# Fitting a nanobody to the helices of an acyltransferase

A phenylalanine projects from a helix of 1-acyl-sn-glycerol-3-phosphate acyltransferase from Verrucomicrobiota, at a site it shares with prolines, leucines and basic side chains. This enzyme is the target, and the binder is a nanobody (VHH) that reaches the aromatic ring with its loops CDR1, CDR2 and CDR3.

Target sequence: MRPWYAVARALVKVVLRLCFRLQGEGNERVPGGGLLLVSNHASYLDPLAVGSVVPREIYYLARRSLFRGPMAGLLTSVNTIPTAREHPEPAALRKILGLLTEGHGVLIFPEGTRSADGKLQSAEPGAGFLAAQAQVPILPVRVFGSFEALSRSSRFPRLAPIRVAVGSPYQPRPMRDGETKKEYYRSLAEEMMRRIGELR

Starting nanobody: QLQLQESGPGLVKPSETLSLTCTVSGGSVQTPLIYDGWIRQPPGKGLEWIGHILDNVVTTYEPSLENRVTISVDTSKNQFSLKLSSVTAADTAVYYCARLDFKTGSYHRGQGTLVTVSS

A model of the two together, with the target as the first chain:
Amino acid sequence: MRPWYAVARALVKVVLRLCFRLQGEGNERVPGGGLLLVSNHASYLDPLAVGSVVPREIYYLARRSLFRGPMAGLLTSVNTIPTAREHPEPAALRKILGLLTEGHGVLIFPEGTRSADGKLQSAEPGAGFLAAQAQVPILPVRVFGSFEALSRSSRFPRLAPIRVAVGSPYQPRPMRDGETKKEYYRSLAEEMMRRIGELR
Amino acid sequence: QLQLQESGPGLVKPSETLSLTCTVSGGSVQTPLIYDGWIRQPPGKGLEWIGHILDNVVTTYEPSLENRVTISVDTSKNQFSLKLSSVTAADTAVYYCARLDFKTGSYHRGQGTLVTVSS
Repeated sequence: MRPWYAVARALVKVVLRLCFRLQGEGNERVPGGGLLLVSNHASYLDPLAVGSVVPREIYYLARRSLFRGPMAGLLTSVNTIPTAREHPEPAALRKILGLLTEGHGVLIFPEGTRSADGKLQSAEPGAGFLAAQAQVPILPVRVFGSFEALSRSSRFPRLAPIRVAVGSPYQPRPMRDGETKKEYYRSLAEEMMRRIGELR
Repeated sequence: QLQLQESGPGLVKPSETLSLTCTVSGGSVQTPLIYDGWIRQPPGKGLEWIGHILDNVVTTYEPSLENRVTISVDTSKNQFSLKLSSVTAADTAVYYCARLDFKTGSYHRGQGTLVTVSS
């Protein structure tokens, strides 16, 4: 872990513990190497919460519009990759696969967008494509309380408890005989959401 | 050499569906790990991305168009297509089909076809 990343992570963790009573569970199950971390998404706080609990460097995605002025340097310095919208454009998707195959952890939100009501949503097929192509362990993670703390419709954060549950890593299954690519990618993405939903 | 050629009506009435086809020659729509998609250039404006299909499976559309746009692939004719429903004068543009190779970043674009939305 690069020293600056460790310092930034520690500072964010302190803030989240003080302001949102951040708790983490299961972080001992986080493997090294190429790792696709998959989490539900209900708040801007979710990447910060997951990154604070996970005991390794990981890469994040954020909208390109956030990469302005000094924020651009800060986001880049902590492994954040700009994307043009909620779904990564081709170059960003290629970079994500490269990072995974080079032995890095990358956090994605299979739902594609933050939940409007705090409930789990259907996964986007692109998450399944990443799993199918990368063939690295998938780590399900679930964030509780972040919707109440700072939903997409809120202007200001509220002091609500946030908890991060880290599940067990698993391998994406191989494509079955007779299965179409569409069925396969969808099935992989649905498995992600099922495993996220089972976390307590 | 890979070539992409747009085809379809140059004039579409308001509220109807704009339908364009891109014929691929010198390559295949079934080539693994490719993006096939559409961009447009309205008069006096820059290029606007409409959407694409990755690996013939994963469709992604411009959010402002998402409810009106469909991109599909016809492997038997080696073509991919665009349908844009409920068109208005704002949809008048030169439409281009395009391909991006996922692994190499290699980019190919058709010559473009003008589609005018008018009564």

All structures and outcomes here are computed, so each statement about binding is a prediction drawn from a modelled interface, not a measurement. Residues are numbered sequentially along each chain, without an antibody numbering scheme. Each nanobody mutant is built from and compared with the parent sequence, meaning the best design so far.

## CDR3 beside the target's Arg94

The first mutant, D101I, replaces a CDR3 aspartate that only grazes the target's Arg94. Predicted affinity is essentially unchanged, and the parent sequence stays. Isoleucine is just as peripheral, which suggests that the aspartate's charge contributes little despite the nearby arginine.

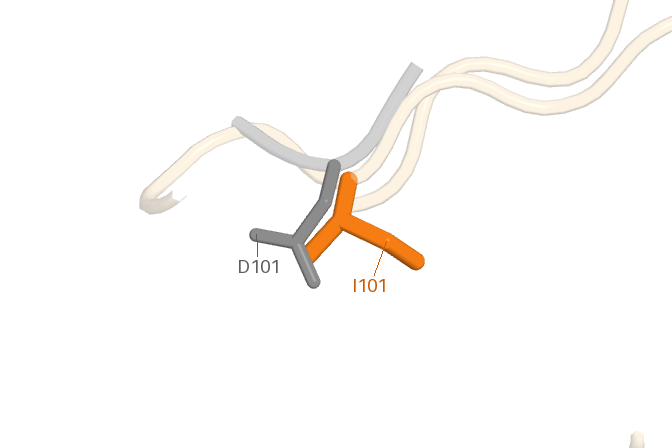
D101I, with no target residue near enough to draw; close-ups show the old side chain in gray, the new one in orange and target residues in blue. Throughout, dashed lines are the polar contacts of just the one model drawn; the text goes by what most predictions agree on, which may be fewer bonds.

F102W enlarges the neighboring CDR3 residue, which lies against the target's Leu93, Arg94, Leu97 and Phe129 and makes a backbone hydrogen bond to Arg94. The mutant scores below the parent sequence. It cannot be placed reliably on the target, so crowding by the larger indole is only a possible explanation.

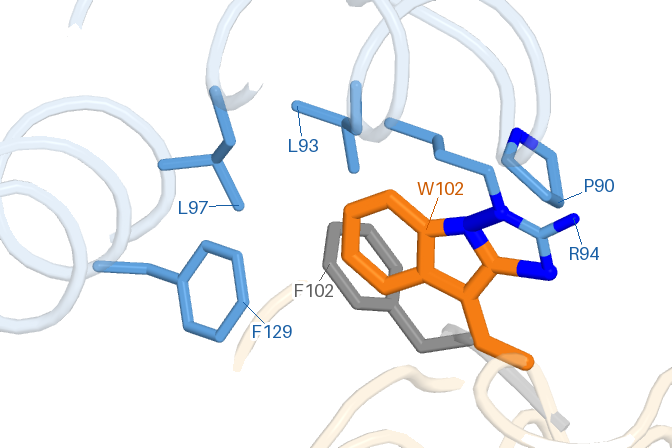
F102W among the target's Pro90, Leu93, Arg94, Leu97 and Phe129.

## CDR2 between two helices

V57E puts a charge in CDR2, where valine rests on the target's Lys181, Lys182 and Tyr185. Predicted affinity decreases, and no dependable pose emerges. An acid may seem a natural partner for lysines, but their side chains are largely hydrocarbon, and that may be the surface this position meets.

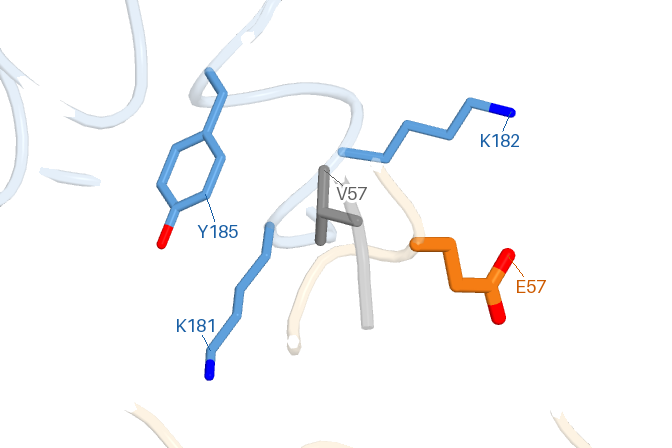
V57E laid onto the parent's pose, beside the target's Lys181, Lys182 and Tyr185.

V58I lengthens the next CDR2 residue, which touches the target's Pro125 and Gly126. The modelled interface improves, and this mutant becomes the parent sequence. Isoleucine keeps Pro125 and trades Gly126 for Phe129, so its extra carbon probably helps it reach more nonpolar surface.

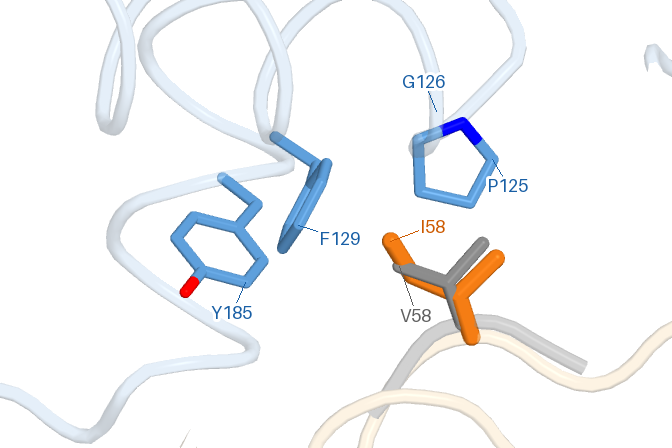
V58I with the target's Pro125, Gly126, Phe129 and Tyr185.

## The salt bridge and the leucine patch

D55Y+F102L alters two loops. In CDR2, Asp55 lies against the target's Lys181, forms a salt bridge with it and hydrogen-bonds to Tyr185, while the binder's Phe102 covers the target patch around Leu93 and Leu97. Predicted affinity decreases sharply, and the mutant has no trustworthy pose. Losing the aspartate's polar bonds is a plausible cause, but the pair leaves the effect of leucine unknown.

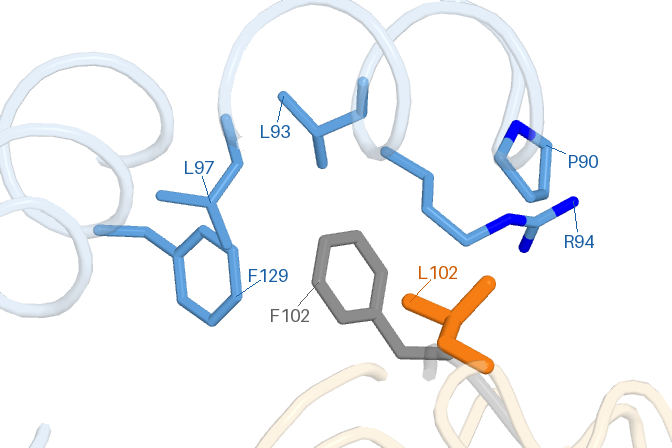
F102L laid onto the parent's pose, with the target's Leu93, Arg94, Leu97 and Phe129.

F102V, on its own, puts a small branched side chain in place of the ring covering that patch. The modelled interface deteriorates. Valine still meets the target's Leu93 and Arg94 but loses Leu97, Phe129 and the backbone hydrogen bond, so it is probably too short. Elsewhere, the binder's His52 leaves the target's Pro90. The binder's Tyr35 and Leu54 pick up Leu93, and Tyr35 hydrogen-bonds to the target backbone at Pro88, but these gains evidently do not compensate.

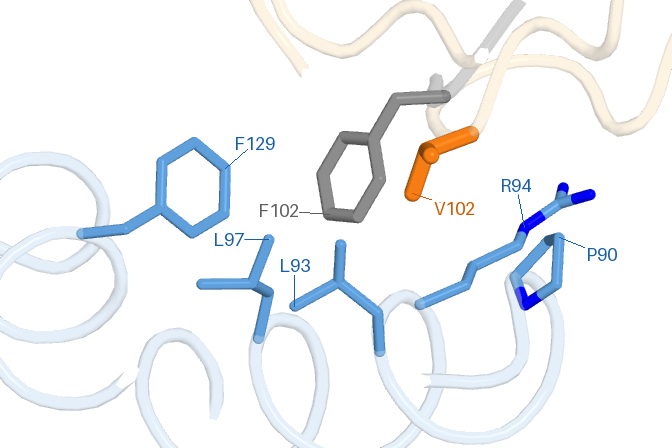
F102V facing the target's Pro90, Leu93, Arg94, Leu97 and Phe129.

D55W changes only the aspartate that bonds to the target's Lys181 and Tyr185. This mutant scores far below the parent sequence, and its placement is uncertain. Tryptophan adds bulk and cannot form the salt bridge. The same is true of the earlier tyrosine, suggesting that a small acid suits this position.

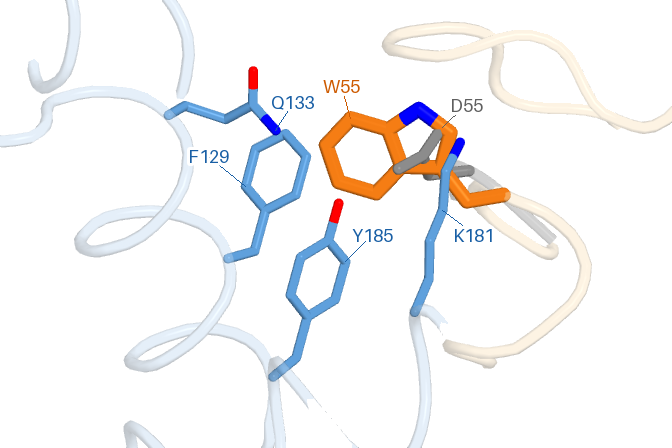
D55W laid onto the parent's pose, near the target's Phe129, Gln133, Lys181 and Tyr185.

## Around the target's Pro90 and His87

Y35V+L100Y shrinks a CDR1 residue and enlarges a CDR3 residue, both in contact with the target's Pro90. Predicted affinity increases, and both mutations pass into the parent sequence. Val35 keeps the proline contact, while Tyr100 extends over the target's Pro90, Ala91 and Arg94. Backbone hydrogen bonds also appear from the binder's Asp55 and Lys103 to the target's Lys181 and Arg94, respectively. The smaller residue may make room for the new ring, but neither mutation can be credited alone.

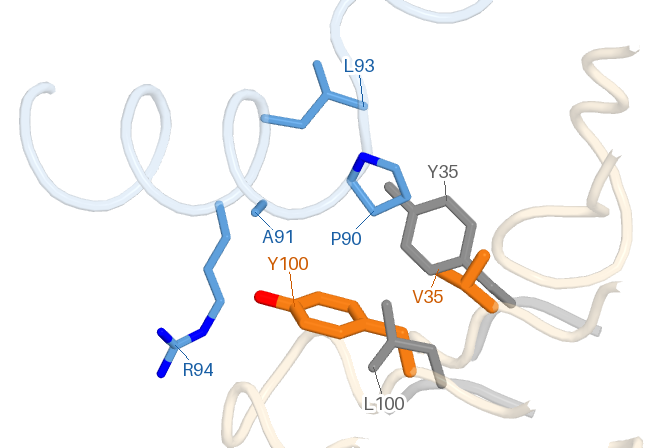
Y35V+L100Y beside the target's Pro90, Ala91, Leu93 and Arg94.

V57I+T60N changes two CDR2 residues: the valine on the target's Lys181, Lys182 and Tyr185, and a threonine on its His87 loop. The mutant scores below the parent sequence. Ile57 keeps the valine's partners and Asn60 adds a hydrogen bond to His87, but the binder's Asp55 loses its backbone bond to Lys181. A small displacement of CDR2, from either mutation, may outweigh the new bond.

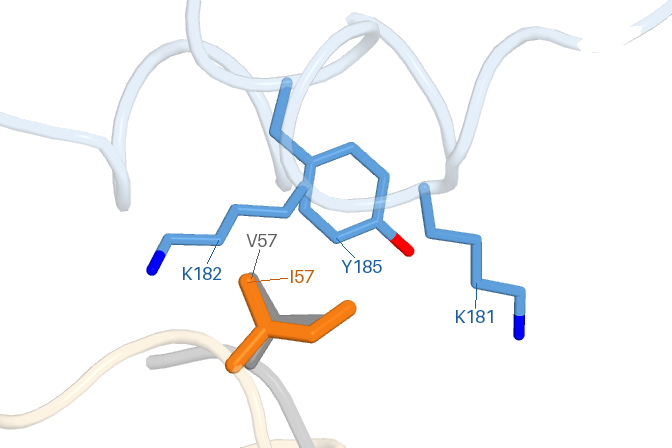
V57I against the target's Lys181, Lys182 and Tyr185.

## CDR3 along the target's Arg94 helix

F102I swaps the ring touching the target's Leu93, Arg94, Leu97 and Phe129 for a branched aliphatic chain. The modelled interface improves, and Ile102 is carried forward. It gives up Leu97, and the binder's Ile58 leaves Phe129, so the contacts alone do not explain the gain. Unlike valine, however, isoleucine retains Phe129 and the backbone hydrogen bond to Arg94. It may combine compactness with enough reach, although valine was tested before Y35V+L100Y arrived.

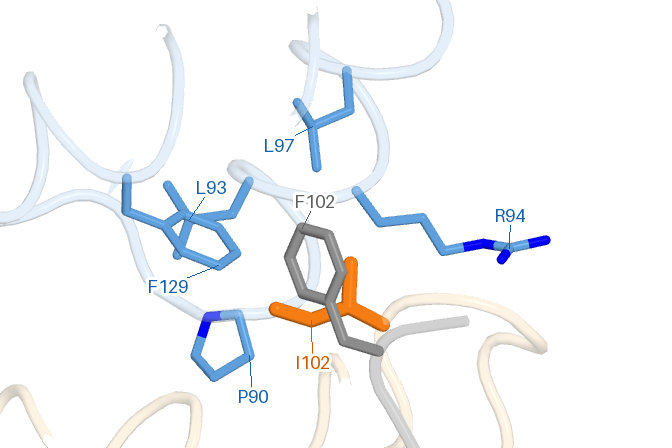
F102I among the target's Pro90, Leu93, Arg94, Leu97 and Phe129.

Y100R replaces the CDR3 tyrosine, which in the current parent sequence covers the target's Pro90 and Ala91. Predicted affinity decreases steeply. Arginine retains only Pro90. A flexible, charged chain probably covers this nonpolar spot less well than a ring, and it may also be repelled by the target's Arg94.

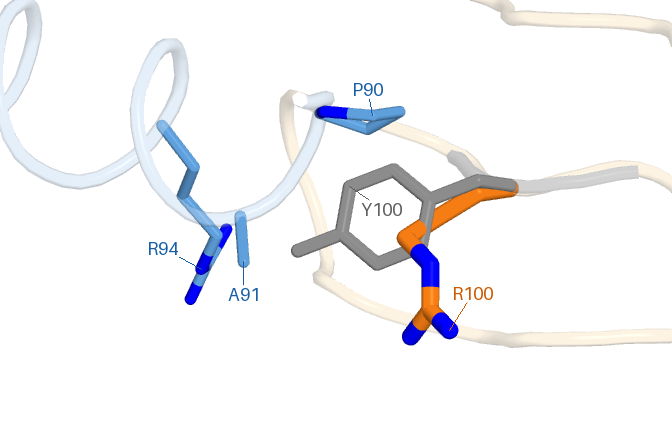
Y100R with the target's Pro90, Ala91 and Arg94.

## The target's prolines and Tyr185

I58P+Y100G removes the same tyrosine side chain and puts proline in place of Ile58, now resting on the target's Pro125 and Tyr185. The modelled interface deteriorates greatly, and the nanobody shifts. Pro58 meets the target's Pro125 and Lys182, while Gly100 hardly reaches Pro90. The binder's Trp49 gains the target's His87, but His52 loses Pro90 and Ile102 loses its backbone bond to Arg94. Lost packing and altered backbone flexibility could both contribute.

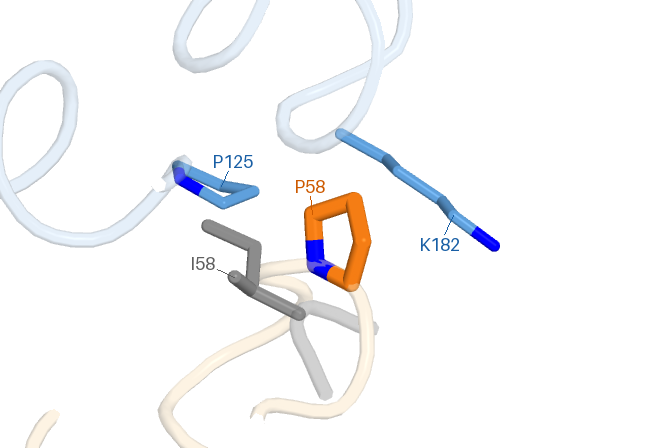
I58P near the target's Pro125 and Lys182, with the parent laid onto the new pose.

V57W brings an indole to the CDR2 position that touches the target's Lys181, Lys182 and Tyr185. The mutant scores far below the parent sequence. Tryptophan exchanges Lys181 for Pro125, and the binder's Asp55 loses a contact it has acquired with the target's Phe129. The ring seems too large to sit where valine does.

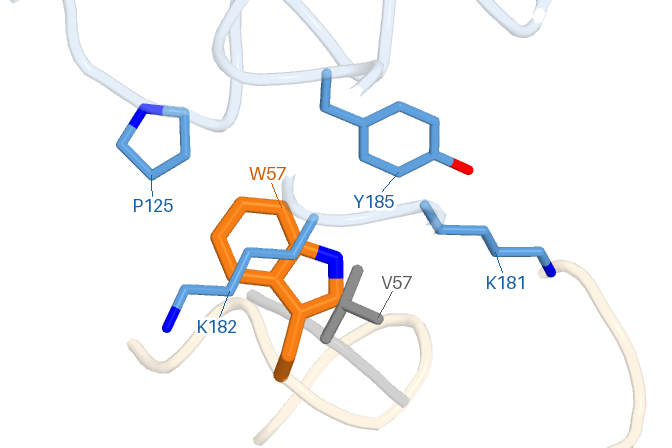
V57W with the target's Pro125, Lys181, Lys182 and Tyr185.

V57Y+T104Q replaces that valine with another aromatic and changes a CDR3 threonine that only brushes the target's Arg94. Predicted affinity decreases markedly. Gln104 remains peripheral, whereas Tyr57 likewise trades the target's Lys181 for Pro125, and the binder's Ile58 loses Tyr185. The resemblance to V57W points to bulk at position 57, without excluding an effect of T104Q.

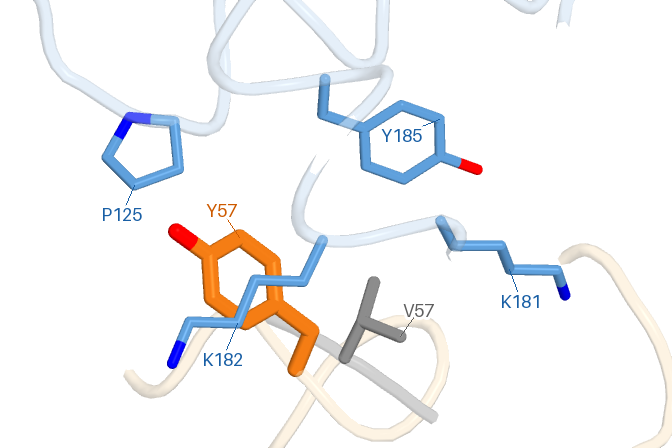
V57Y beside the target's Pro125, Lys181, Lys182 and Tyr185.

## Between the target's Arg94 and Phe129

Y100F+I102F removes the hydroxyl from the ring over the target's Pro90 and Ala91, and restores phenylalanine where isoleucine meets Leu93, Arg94 and Phe129. The modelled interface deteriorates. Yet Phe100 adds the target's Arg94, Phe102 regains Leu97, and the binder's Ile58 returns to Phe129, so the contacts do not account for the decline. The result agrees with the earlier preference for Ile102 and leaves the hydroxyl's value unresolved.

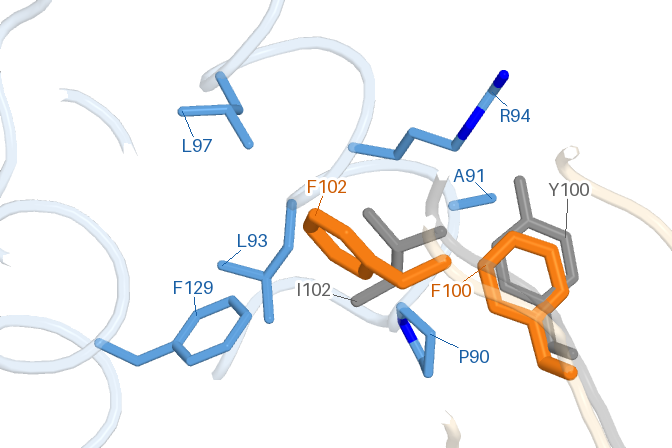
Y100F+I102F with the target's Pro90, Ala91, Leu93, Arg94, Leu97 and Phe129.

L54N+K103F changes a CDR2 leucine lying on the target's Leu93 and Phe129, and a CDR3 lysine with a backbone hydrogen bond to Arg94. The mutant scores far below the parent sequence and yields no reliable pose. A polar amide probably suits the leucine's hydrophobic surroundings poorly, but either mutation could be responsible.

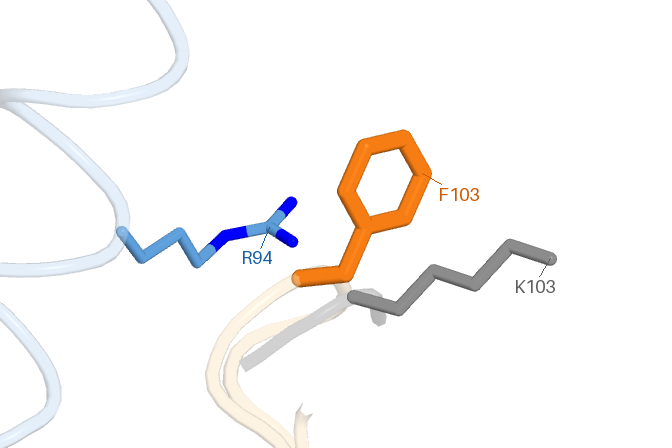
K103F laid onto the parent's pose, next to the target's Arg94.

## The target helix from Pro125 to Gln133

L33N places an amide in CDR1, where leucine touches the target's Phe129 and Gln133. Predicted affinity holds about level, and the parent sequence is retained. Asparagine keeps Phe129 and hydrogen-bonds to Gln133, while the binder's Asp55 gains packing against the target's Tyr185. The polar bond may offset the loss of hydrophobic contact.

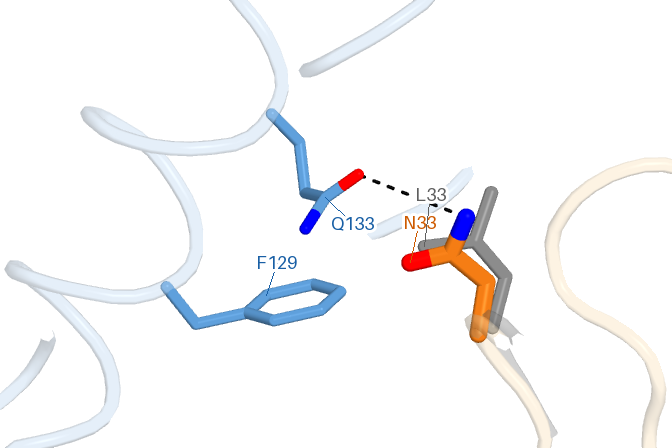
L33N beside the target's Phe129 and Gln133.

I58L moves the branch point of the CDR2 side chain on the target's Pro125 and Tyr185. The mutant scores about the same as the parent sequence, which keeps isoleucine. Leucine has the same partners, and the binder's Trp49 picks up the target's His87. Hydrophobic size appears to matter more here than branching.

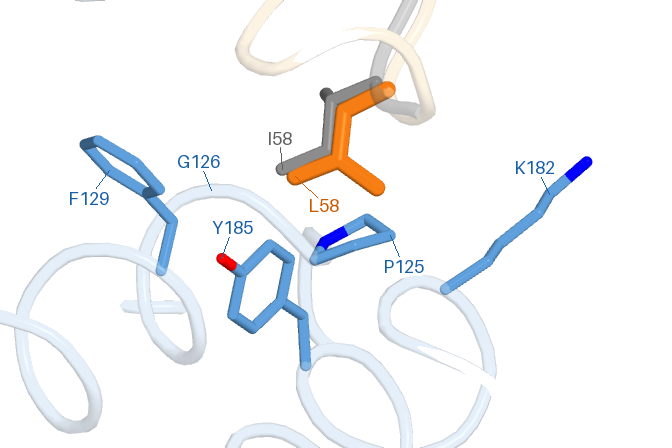
I58L with the target's Pro125, Gly126, Phe129, Lys182 and Tyr185.

## The interface as a whole

The best design carries Y35V+V58I+L100Y+F102I. It scores far above the starting nanobody, and its interface is predicted with confidence.

Final nanobody: QLQLQESGPGLVKPSETLSLTCTVSGGSVQTPLIVDGWIRQPPGKGLEWIGHILDNVITTYEPSLENRVTISVDTSKNQFSLKLSSVTAADTAVYYCARYDIKTGSYHRGQGTLVTVSS

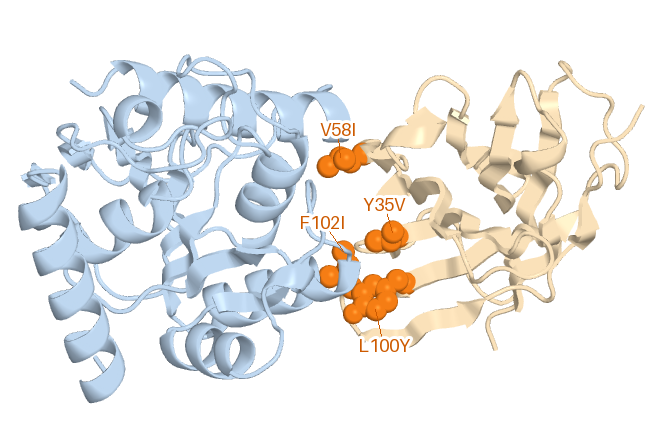
The final complex, with the target in pale blue, the binder in pale orange and side chains that differ from the start as orange spheres.

In CDR3, the predictions favor tyrosine at position 100 over the target's Pro90 and Ala91, accompanied by valine at CDR1 position 35. At position 102 they favor isoleucine, which spans the target's Leu93, Arg94 and Phe129 and preserves the backbone hydrogen bond.

In CDR2, they favor aspartate at 55 for the target's Lys181 and Tyr185, a compact valine at 57, and isoleucine or leucine at 58 against the target's Pro125. The binder's Leu54 and Lys103 are best retained, although they were tested only together. Its positions 33 and 101 each tolerate the one substitution tried.

The predictions disfavor bulky aromatics at binder positions 55 and 57, glutamate at 57, arginine at 100, valine or tryptophan at 102, and proline at 58 combined with glycine at 100. Overall, they favor closely sized nonpolar side chains around a preserved salt bridge.